# Shaping a nanobody interface against a Thermotoga DUF933 protein

The target is a DUF933 domain-containing protein from an unclassified Thermotoga, possibly a single domain of it: MKLEEELKFLPEEEAEVFRREYNLFGDKRKEFFEKVLKLLNLIRFLTATQNEARSWTIKKGSTAYEAAGLIHSDIQKGFIKVEVIPFERYVEFGSLKKAREAGAVETHGKDYIVREGDVIHFLFRA

The starting binder is a nanobody (VHH) of 112 residues: EVQLVESGGGLVQAGGSLRLSCVASGITDGLEYMAWYRQPPGNERDWVATIDDDGTDYADSVKGRFTVSRDNAKNTLYLQMNSLEPEDTATYYCWDGYNLIWGQGTLVTVSS

Backbone model:
Amino acid sequence: MKLEEELKFLPEEEAEVFRREYNLFGDKRKEFFEKVLKLLNLIRFLTATQNEARSWTIKKGSTAYEAAGLIHSDIQKGFIKVEVIPFERYVEFGSLKKAREAGAVETHGKDYIVREGDVIHFLFRA
Amino acid sequence: EVQLVESGGGLVQAGGSLRLSCVASGITDGLEYMAWYRQPPGNERDWVATIDDDGTDYADSVKGRFTVSRDNAKNTLYLQMNSLEPEDTATYYCWDGYNLIWGQGTLVTVSS
């Protein structure tokens, strides 16, 4: 199911809240939530490792550098670059490696403006 | 679960060579962004070398002496260390920058 694929990128607590609301209101609830984010001038992006996937909420217009700081100050401090792919393209390939081999991954610096639905991998000097 | 295990450390005389290995287990996509760090006794952890699909990069203190390489078929990262100096004495750590996992470290001691 399309909703369950989206939910696996969220912390389980958030995924449970979305799952509960979706069951009560169906597709209209998802559309409503997205409209609320737009009204609040917020966007979501995702991070994923082999072990964990998470979503993050940040102001529309935020840079990759600011997004790194939201996640952890060490990522921001040691920032090198980001690799970015839209979530929909990410799920088509099933992994960042496959997406990179297909040429679907963009590389950007700290001034990249994060977009709704970006899957972002932060490369940094730890 | 991704795990990194370093090996190949030991005692070596100045001017000697060592080859460190880092074996990754649980990797499904290969070694995409890997690095070596080292922590000299009583000091902070320092970056040594990085390897990714675009190439390699080295700290100035090791350029020309150290070579990082990888074998994705074996899920193994290597650090060839030549012309070792006493200042290279440290615990060397492997780091996976995509999965954000550290190895346990392997001690290298370079004697005068």
């Amino acid at each position: 199911m399309k909703l369950e694929e989206e939910l696996k990128f969220l912390p389980e607590e958030e995924a449970e809240v979305f799952r509960r609301e979706y069951n009560l209101f169906g597709d209209k609830r998802k559309e409503f939530f997205e409209k609320v984010l737009k009204l609040l001038n917020l966007i979501r992006f995702l991070t994923a490792t082999q072990n964990e996937a998470r979503s993050w909420t940040i102001k529309k217009g935020s840079t990759a550098y600011e997004a790194a700081g939201l996640i952890h100050s060490d990522i921001q401090k040691g920032f090198i670059k980001v690799e970015v792919i839209p979530f929909e393209r990410y799920v088509e390939f099933g992994s960042l490696k496959k997406a990179r081999e297909a040429g679907a991954v963009e590389t950007h610096g700290k001034d990249y403006i994060v977009r709704e639905g970006d899957v972002i991998h932060f490369l940094f000097r730890a | 679960e991704v795990q990194l295990v370093e090996s190949g450390g030991g005692l070596v005389q100045a001017g000697g060579s060592l080859r460190l290995s880092c074996v990754a287990s649980g990797i499904t996509d290969g070694l995409e962004y890997m690095a070596w760090y080292r922590q000299p006794p009583g000091n902070e952890r320092d970056w040594v070398a990085t390897i990714d699909d675009d190439g390699t990069d080295y700290a100035d203190s090791v350029k020309g002496r150290f070579t990082v390489s990888r074998d994705n078929a074996k899920n193994t990262l290597y650090l060839q260390m030549n012309s070792l100096e006493p200042e290279d004495t440290a615990t060397y750590y492997c780091w996976d920058g995509y999965n954000l996992i550290w190895g346990q470290g392997t001690l290298v001691t370079v004697s005068s």

The site includes a target strand running from H121 to F124, followed by R125 and A126. The target also presents strand residues K81 and E83, a loop containing T49, Q50 and N51, and a helix bearing L96, K97 and R100.

At the outset, the binder's CDR1 reaches both the loop and the helix, D54 in CDR2 pairs with target K81, and CDR3 meets target H121 and F124. Framework residues cover the end of the target chain.

Every structure and outcome here is computed, and none comes from measurement. Each step modifies the template, meaning the best design so far. Numbering is sequential along each chain, with no antibody scheme, and residues belong to the binder unless marked as the target's.

## The charged patch at target E83, K97 and R100

Step 1 combines Y98R and I101L in CDR3, and predicted binding is greatly reduced. In the template, Y98 hydrogen-bonds to target E83 and R100 and rests against target L96 and H121, while I101 has no steady partner. The variant cannot be placed reliably. Arginine may be a poor fit so close to the positive charge of target R100, although I101L could share the blame. Neither substitution is kept.

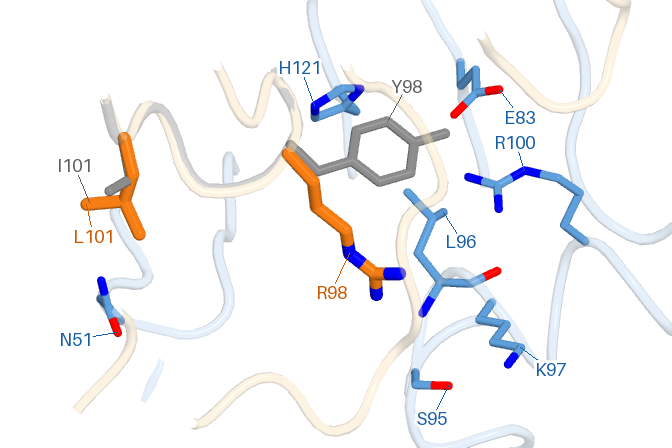
Y98R and I101L are overlaid on the template's pose near target E83, L96, R100 and H121, with old side chains gray, new ones orange and target residues blue. Only one of the repeated predictions is pictured each time, with dashes for its possible hydrogen bonds; the text follows the consensus of the predictions, so the two can differ.

Step 2 introduces E32D in CDR1 and D53Y in CDR2, and the modelled interface improves. Where E32 forms a salt bridge with target R100, the shorter D32 pairs with target K97 as well. D53 only grazes target R100, whereas Y53 lies against it and hydrogen-bonds to target E83, a partner that Y98 gives up. New hydrogen bonds also link E1 to target N51 and Y33 to the backbone of target F124. Better charge pairing and added ring contact may both contribute, and this variant becomes the template.

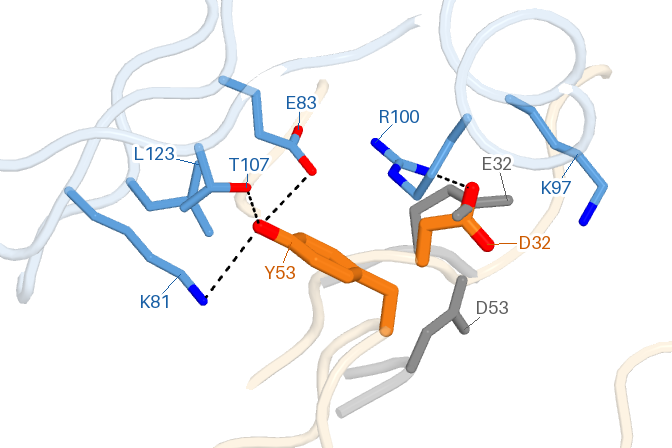
E32D and D53Y are shown with target E83, K97 and R100.

## Around target Q50 and H121

Step 3, T28Y with Y98V, brings a predicted loss. T28 hydrogen-bonds to target Q50 through both backbone and side chain, but Y28 hardly reaches it. Y98 fits among target T49, Q50, L96 and H121, while the small, branched valine only brushes target T49 and H121. The bond from E1 to target N51 also disappears. Loosening at either substituted position could explain the result, and the template stands.

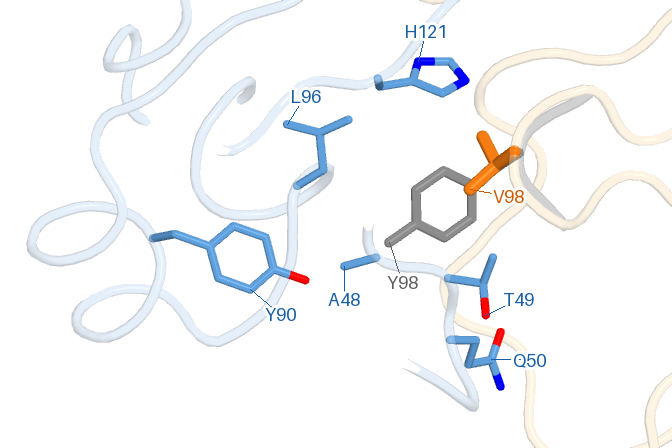
Y98V is shown among target T49, Q50, L96 and H121.

Step 4 makes T28N and Y98F, and predicted affinity is higher. N28 retains the backbone hydrogen bond and close contact with target Q50, and F98 keeps the same neighbours as the tyrosine. The side-chain bond of T28 is lost, as is the bond from E1 to target N51, so the contacts do not readily explain the gain. One possibility is that the Y98 hydroxyl, left without a target partner, is costly to bury. Both substitutions enter the template.

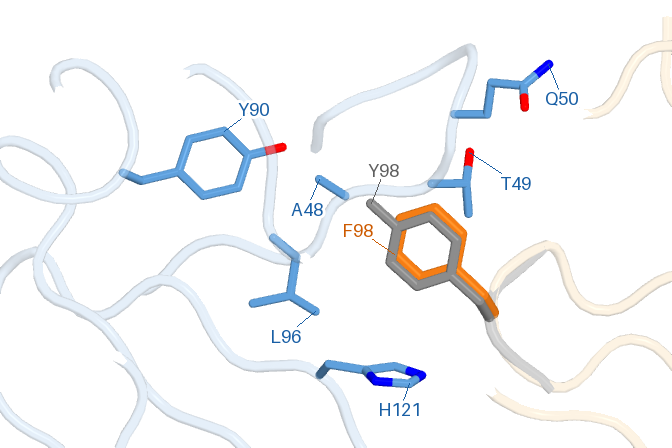
Y98F appears beside target T49, Q50, L96 and H121.

With G26N and G97S in step 5, predicted binding is essentially unchanged. N26 preserves the backbone hydrogen bond to target Q50, while S97 loses the one that glycine makes to target H121. Meanwhile Y33 trades its bond to the backbone of target F124 for one to target E83 and gains contact with target L96. These shifts may offset each other, and the template is retained.

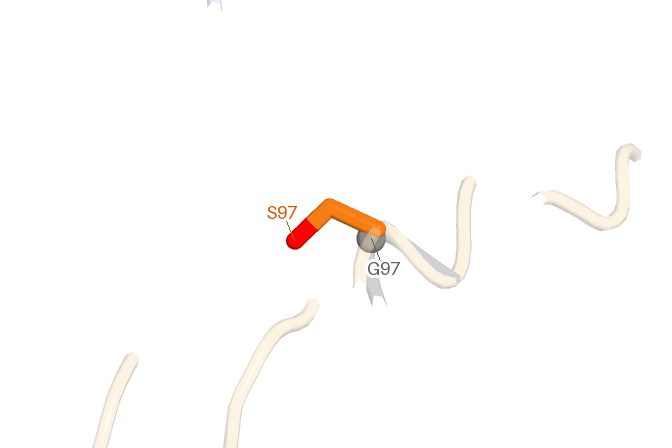
G97S is shown with no target residue near enough to draw.

Step 6 pairs N99L with L100Y in CDR3, and the modelled interface deteriorates sharply. N99 normally hydrogen-bonds to the backbone of target Q50, and L100 leans on target F124. The variant has no dependable binding geometry. A leucine side chain cannot hydrogen-bond, and tyrosine may be too bulky at position 100, but the effects cannot be separated. The pair is dropped.

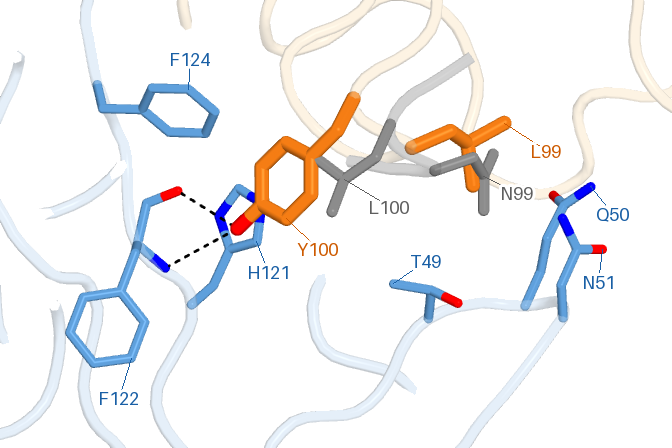
N99L and L100Y are drawn with target Q50, N51, F122 and F124.

## Facing the target helix

Step 7 tests D32F alone, giving a large predicted loss. The template's D32 forms salt bridges with target K97 and R100, and with phenylalanine there the model finds no convincing complex. A bulky, uncharged ring probably cannot stand in for a carboxylate between these basic side chains. D32 stays.

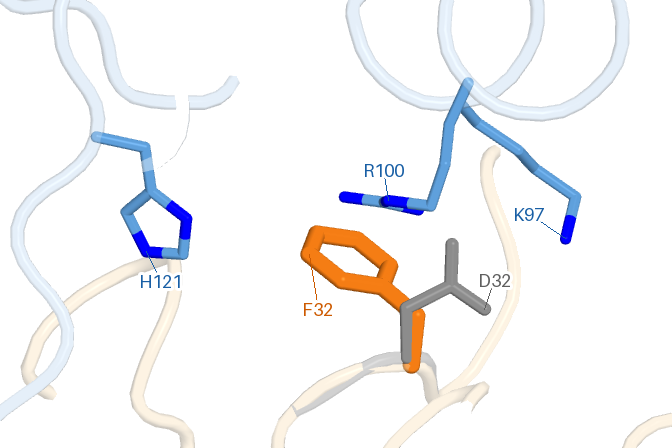
D32F is superimposed on the template's pose near target K97, R100 and H121.

Step 8 restores the starting residues through D32E and Y53D, and predicted affinity is much lower. E32 keeps the salt bridge to target R100 but not to target K97, and D53 scarcely meets the arginine that Y53 covers. F98 also loses contact with target Q50. The result agrees with step 2 and suggests that negative charge alone does not satisfy this helix. D32 and Y53 both remain.

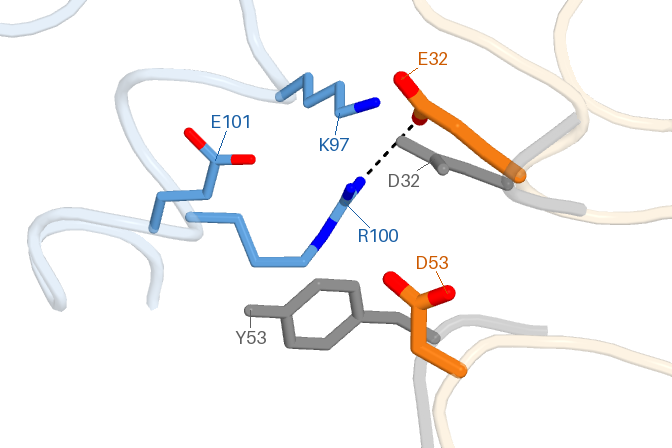
D32E and Y53D are shown facing target K97, R100 and E101.

## The target strand from H121 to F124 and its surroundings

Step 9 makes the single substitution G97N, which is expected to help. N97 keeps the backbone hydrogen bond to target H121, adds hydrogen bonds to the backbone of target F122 and F124, and nestles against the latter. An amide can both donate and accept hydrogen bonds, which suits the exposed backbone of a strand. Y33 again shifts from target F124 toward target E83 and L96. Because that shift brings no net gain in step 5, the asparagine's own contacts are the likelier cause. N97 joins the template.

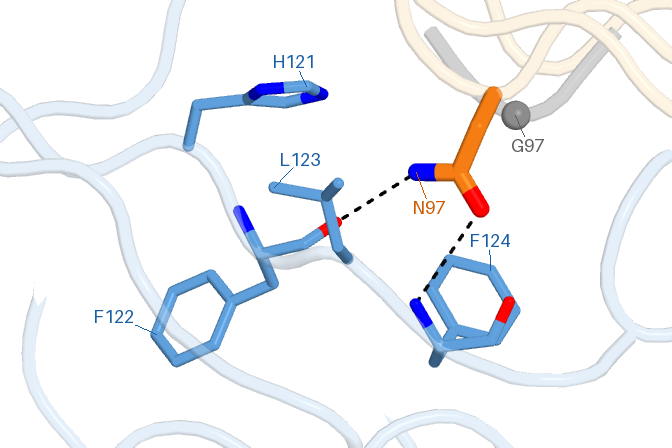
G97N lies alongside target H121, F122, L123 and F124.

In step 10, F98L and N99F produce a large predicted loss. Of the target residues around F98, leucine holds only H121. F99 rests on target Q50 but cannot make the hydrogen bond of N99. G26 and N28 also lose their backbone bonds to target Q50, although D29 gains one to target K97. The pair appears to weaken the hold on the target loop, and it is not carried forward.

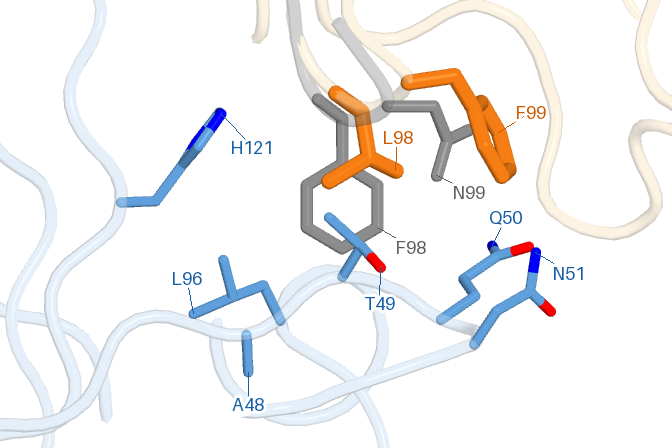
F98L and N99F are shown with target T49, Q50, L96 and H121.

Step 11 combines Y33L and N97R, and predicted binding falls steeply. In the template, Y33 hydrogen-bonds to target E83 and R100 and also contacts target L96, H121 and L123. The variant's placement is uncertain. Leucine lacks the ring and hydroxyl behind that network, and arginine is probably too long to reproduce the bonds of N97 to the strand. The template is unchanged.

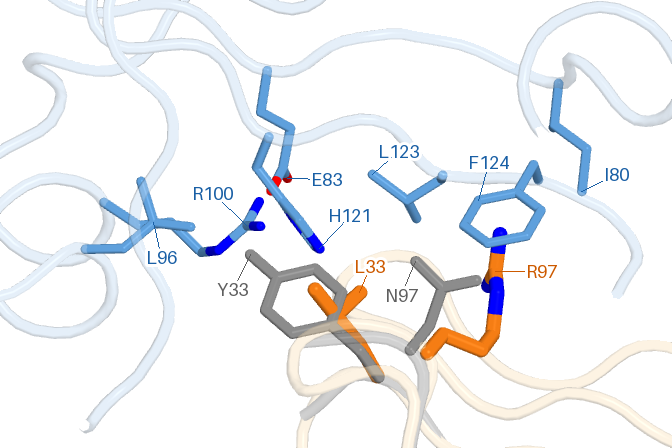
Y33L and N97R are overlaid on the template's pose near target E83, R100, H121, L123 and F124.

Step 12 changes CDR1 through I27G and D29L, a pair expected to hurt. Position 27 only skims target Q50 in either form. D29 lies against target K97, but L29 meets target Q50 instead, and N28 loses its hold there. N97 also loses its backbone bond to target H121, while D52 gains contact with target L123. A flexible glycine and a new hydrophobic side chain may rearrange CDR1. Neither is adopted.

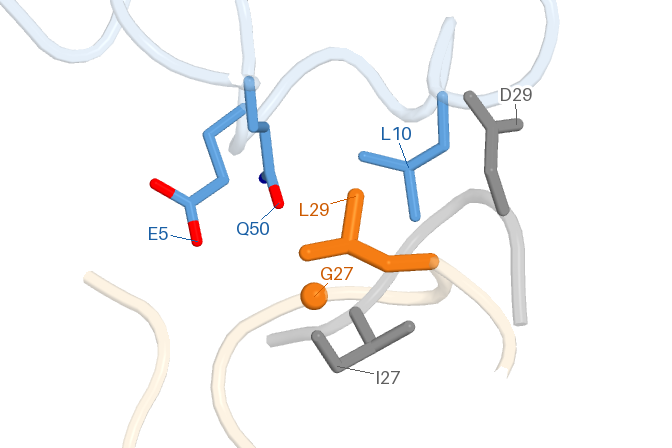
I27G and D29L are shown near target E5, L10 and Q50, with the template laid onto the variant's pose.

Step 13, L100I, leaves predicted affinity about level. Isoleucine contacts target F124 as leucine does, so either aliphatic shape seems acceptable. The backbone bond from N97 to target H121 disappears without an evident net cost. The template keeps L100.

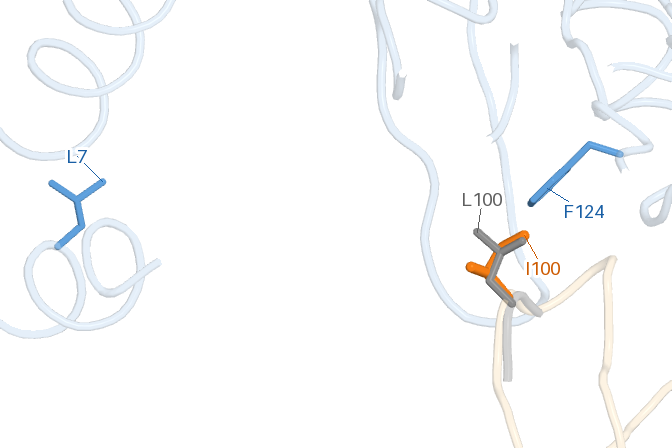
L100I appears next to target L7 and F124.

Step 14 introduces N97L and L100P, and the modelled interface deteriorates severely. Both original residues contact target F124, and the variant yields no trustworthy arrangement. Leucine is close to asparagine in size but has no amide to offer the strand, while proline restricts the backbone and may distort CDR3. Either could be responsible, and both are discarded.

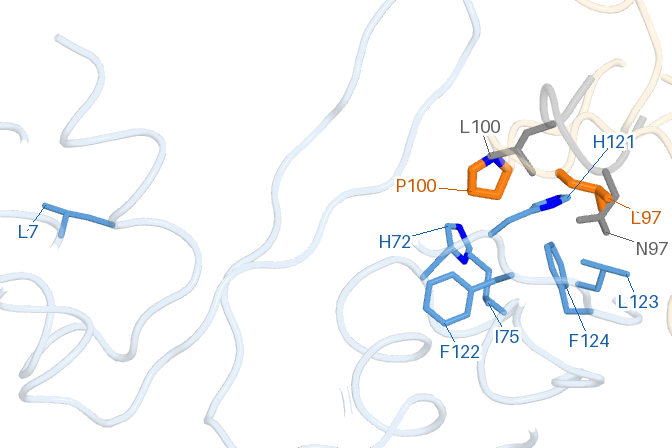
N97L and L100P are drawn with target H121, F122, L123 and F124.

After Y53Q and N97Y in step 15, predicted affinity is far lower. The substitutions remove the ring that lies on target R100 and the amide that bonds to target F122 and F124. New contacts cannot be assigned with confidence. Tyrosine may crowd the strand, and glutamine may cover the arginine less well. The template stands.

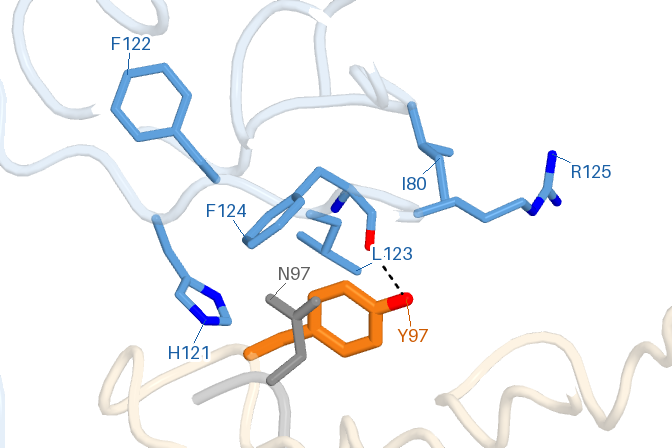
N97Y is shown beside target I80 and target residues H121 to R125.

Step 16 pairs Y33P with W95D, and the predicted loss is large. Y33 spans the target's helix and strands, and W95 covers target F124 and A126. The variant has no credible docking position. Proline cannot supply the tyrosine's interactions, and aspartate puts a charge where a broad ring meets nonpolar surface, so both plausibly contribute. Neither is kept.

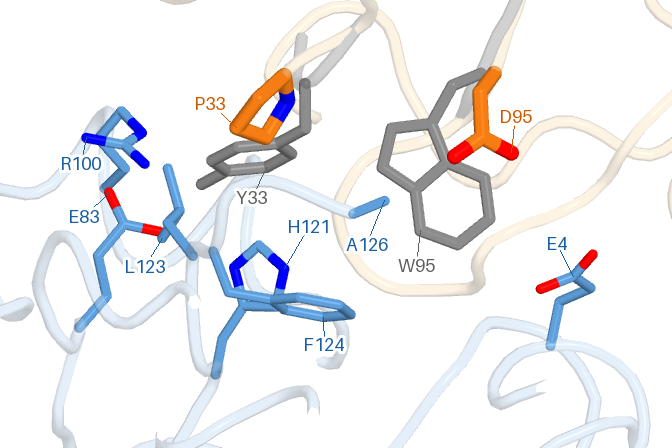
Y33P and W95D are superimposed on the template's pose near target E83, R100, L123, F124 and A126.

## The whole interface

The best design overall is the template from step 9, carrying T28N, E32D, D53Y, G97N and Y98F. Its predicted binding is greatly improved over the start, and its interface is modelled with confidence.

Its sequence is: EVQLVESGGGLVQAGGSLRLSCVASGINDGLDYMAWYRQPPGNERDWVATIDYDGTDYADSVKGRFTVSRDNAKNTLYLQMNSLEPEDTATYYCWDNFNLIWGQGTLVTVSS

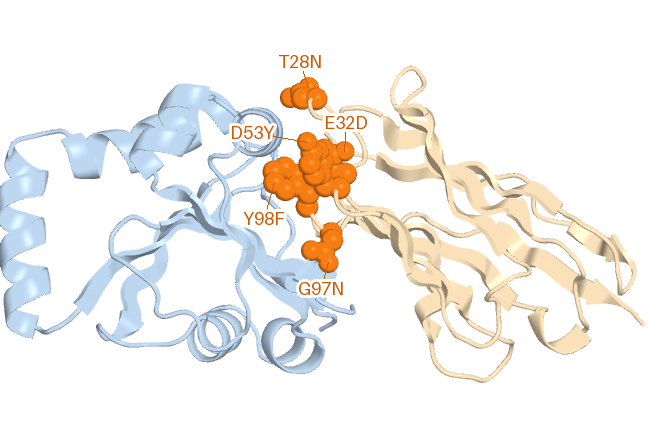
The final complex shows the target in pale blue and the binder in pale orange, with side chains that differ from the start as orange spheres.

Along the target strand, the predictions favor a compact amide at binder position 97, where asparagine bonds to the backbone of target F122 and F124. This is the only gain traced to a single substitution. Nonpolar cover for target F124 comes from W95 and either leucine or isoleucine at position 100.

At the target helix, the favored combination is a short acid at position 32 and tyrosine at 53, with Y33 linking target E83 and R100. At the target loop, the models prefer phenylalanine at 98 together with N28, while G26, N28 and N99 hydrogen-bond to target Q50. The salt bridge from D54 to target K81 persists, as do the contacts of Y37, W47 and W102 with the end of the target chain, although no step tests them.

The predictions argue most directly against replacing D32 with a bulky nonpolar ring. Paired substitutions also suggest avoiding leucine, arginine or tyrosine at 97, the loss of aromatic rings at 33, 53, 95 or 98, hydrophobic replacements for N99, proline at 33 or 100, and CDR1 changes that loosen the hold on target Q50.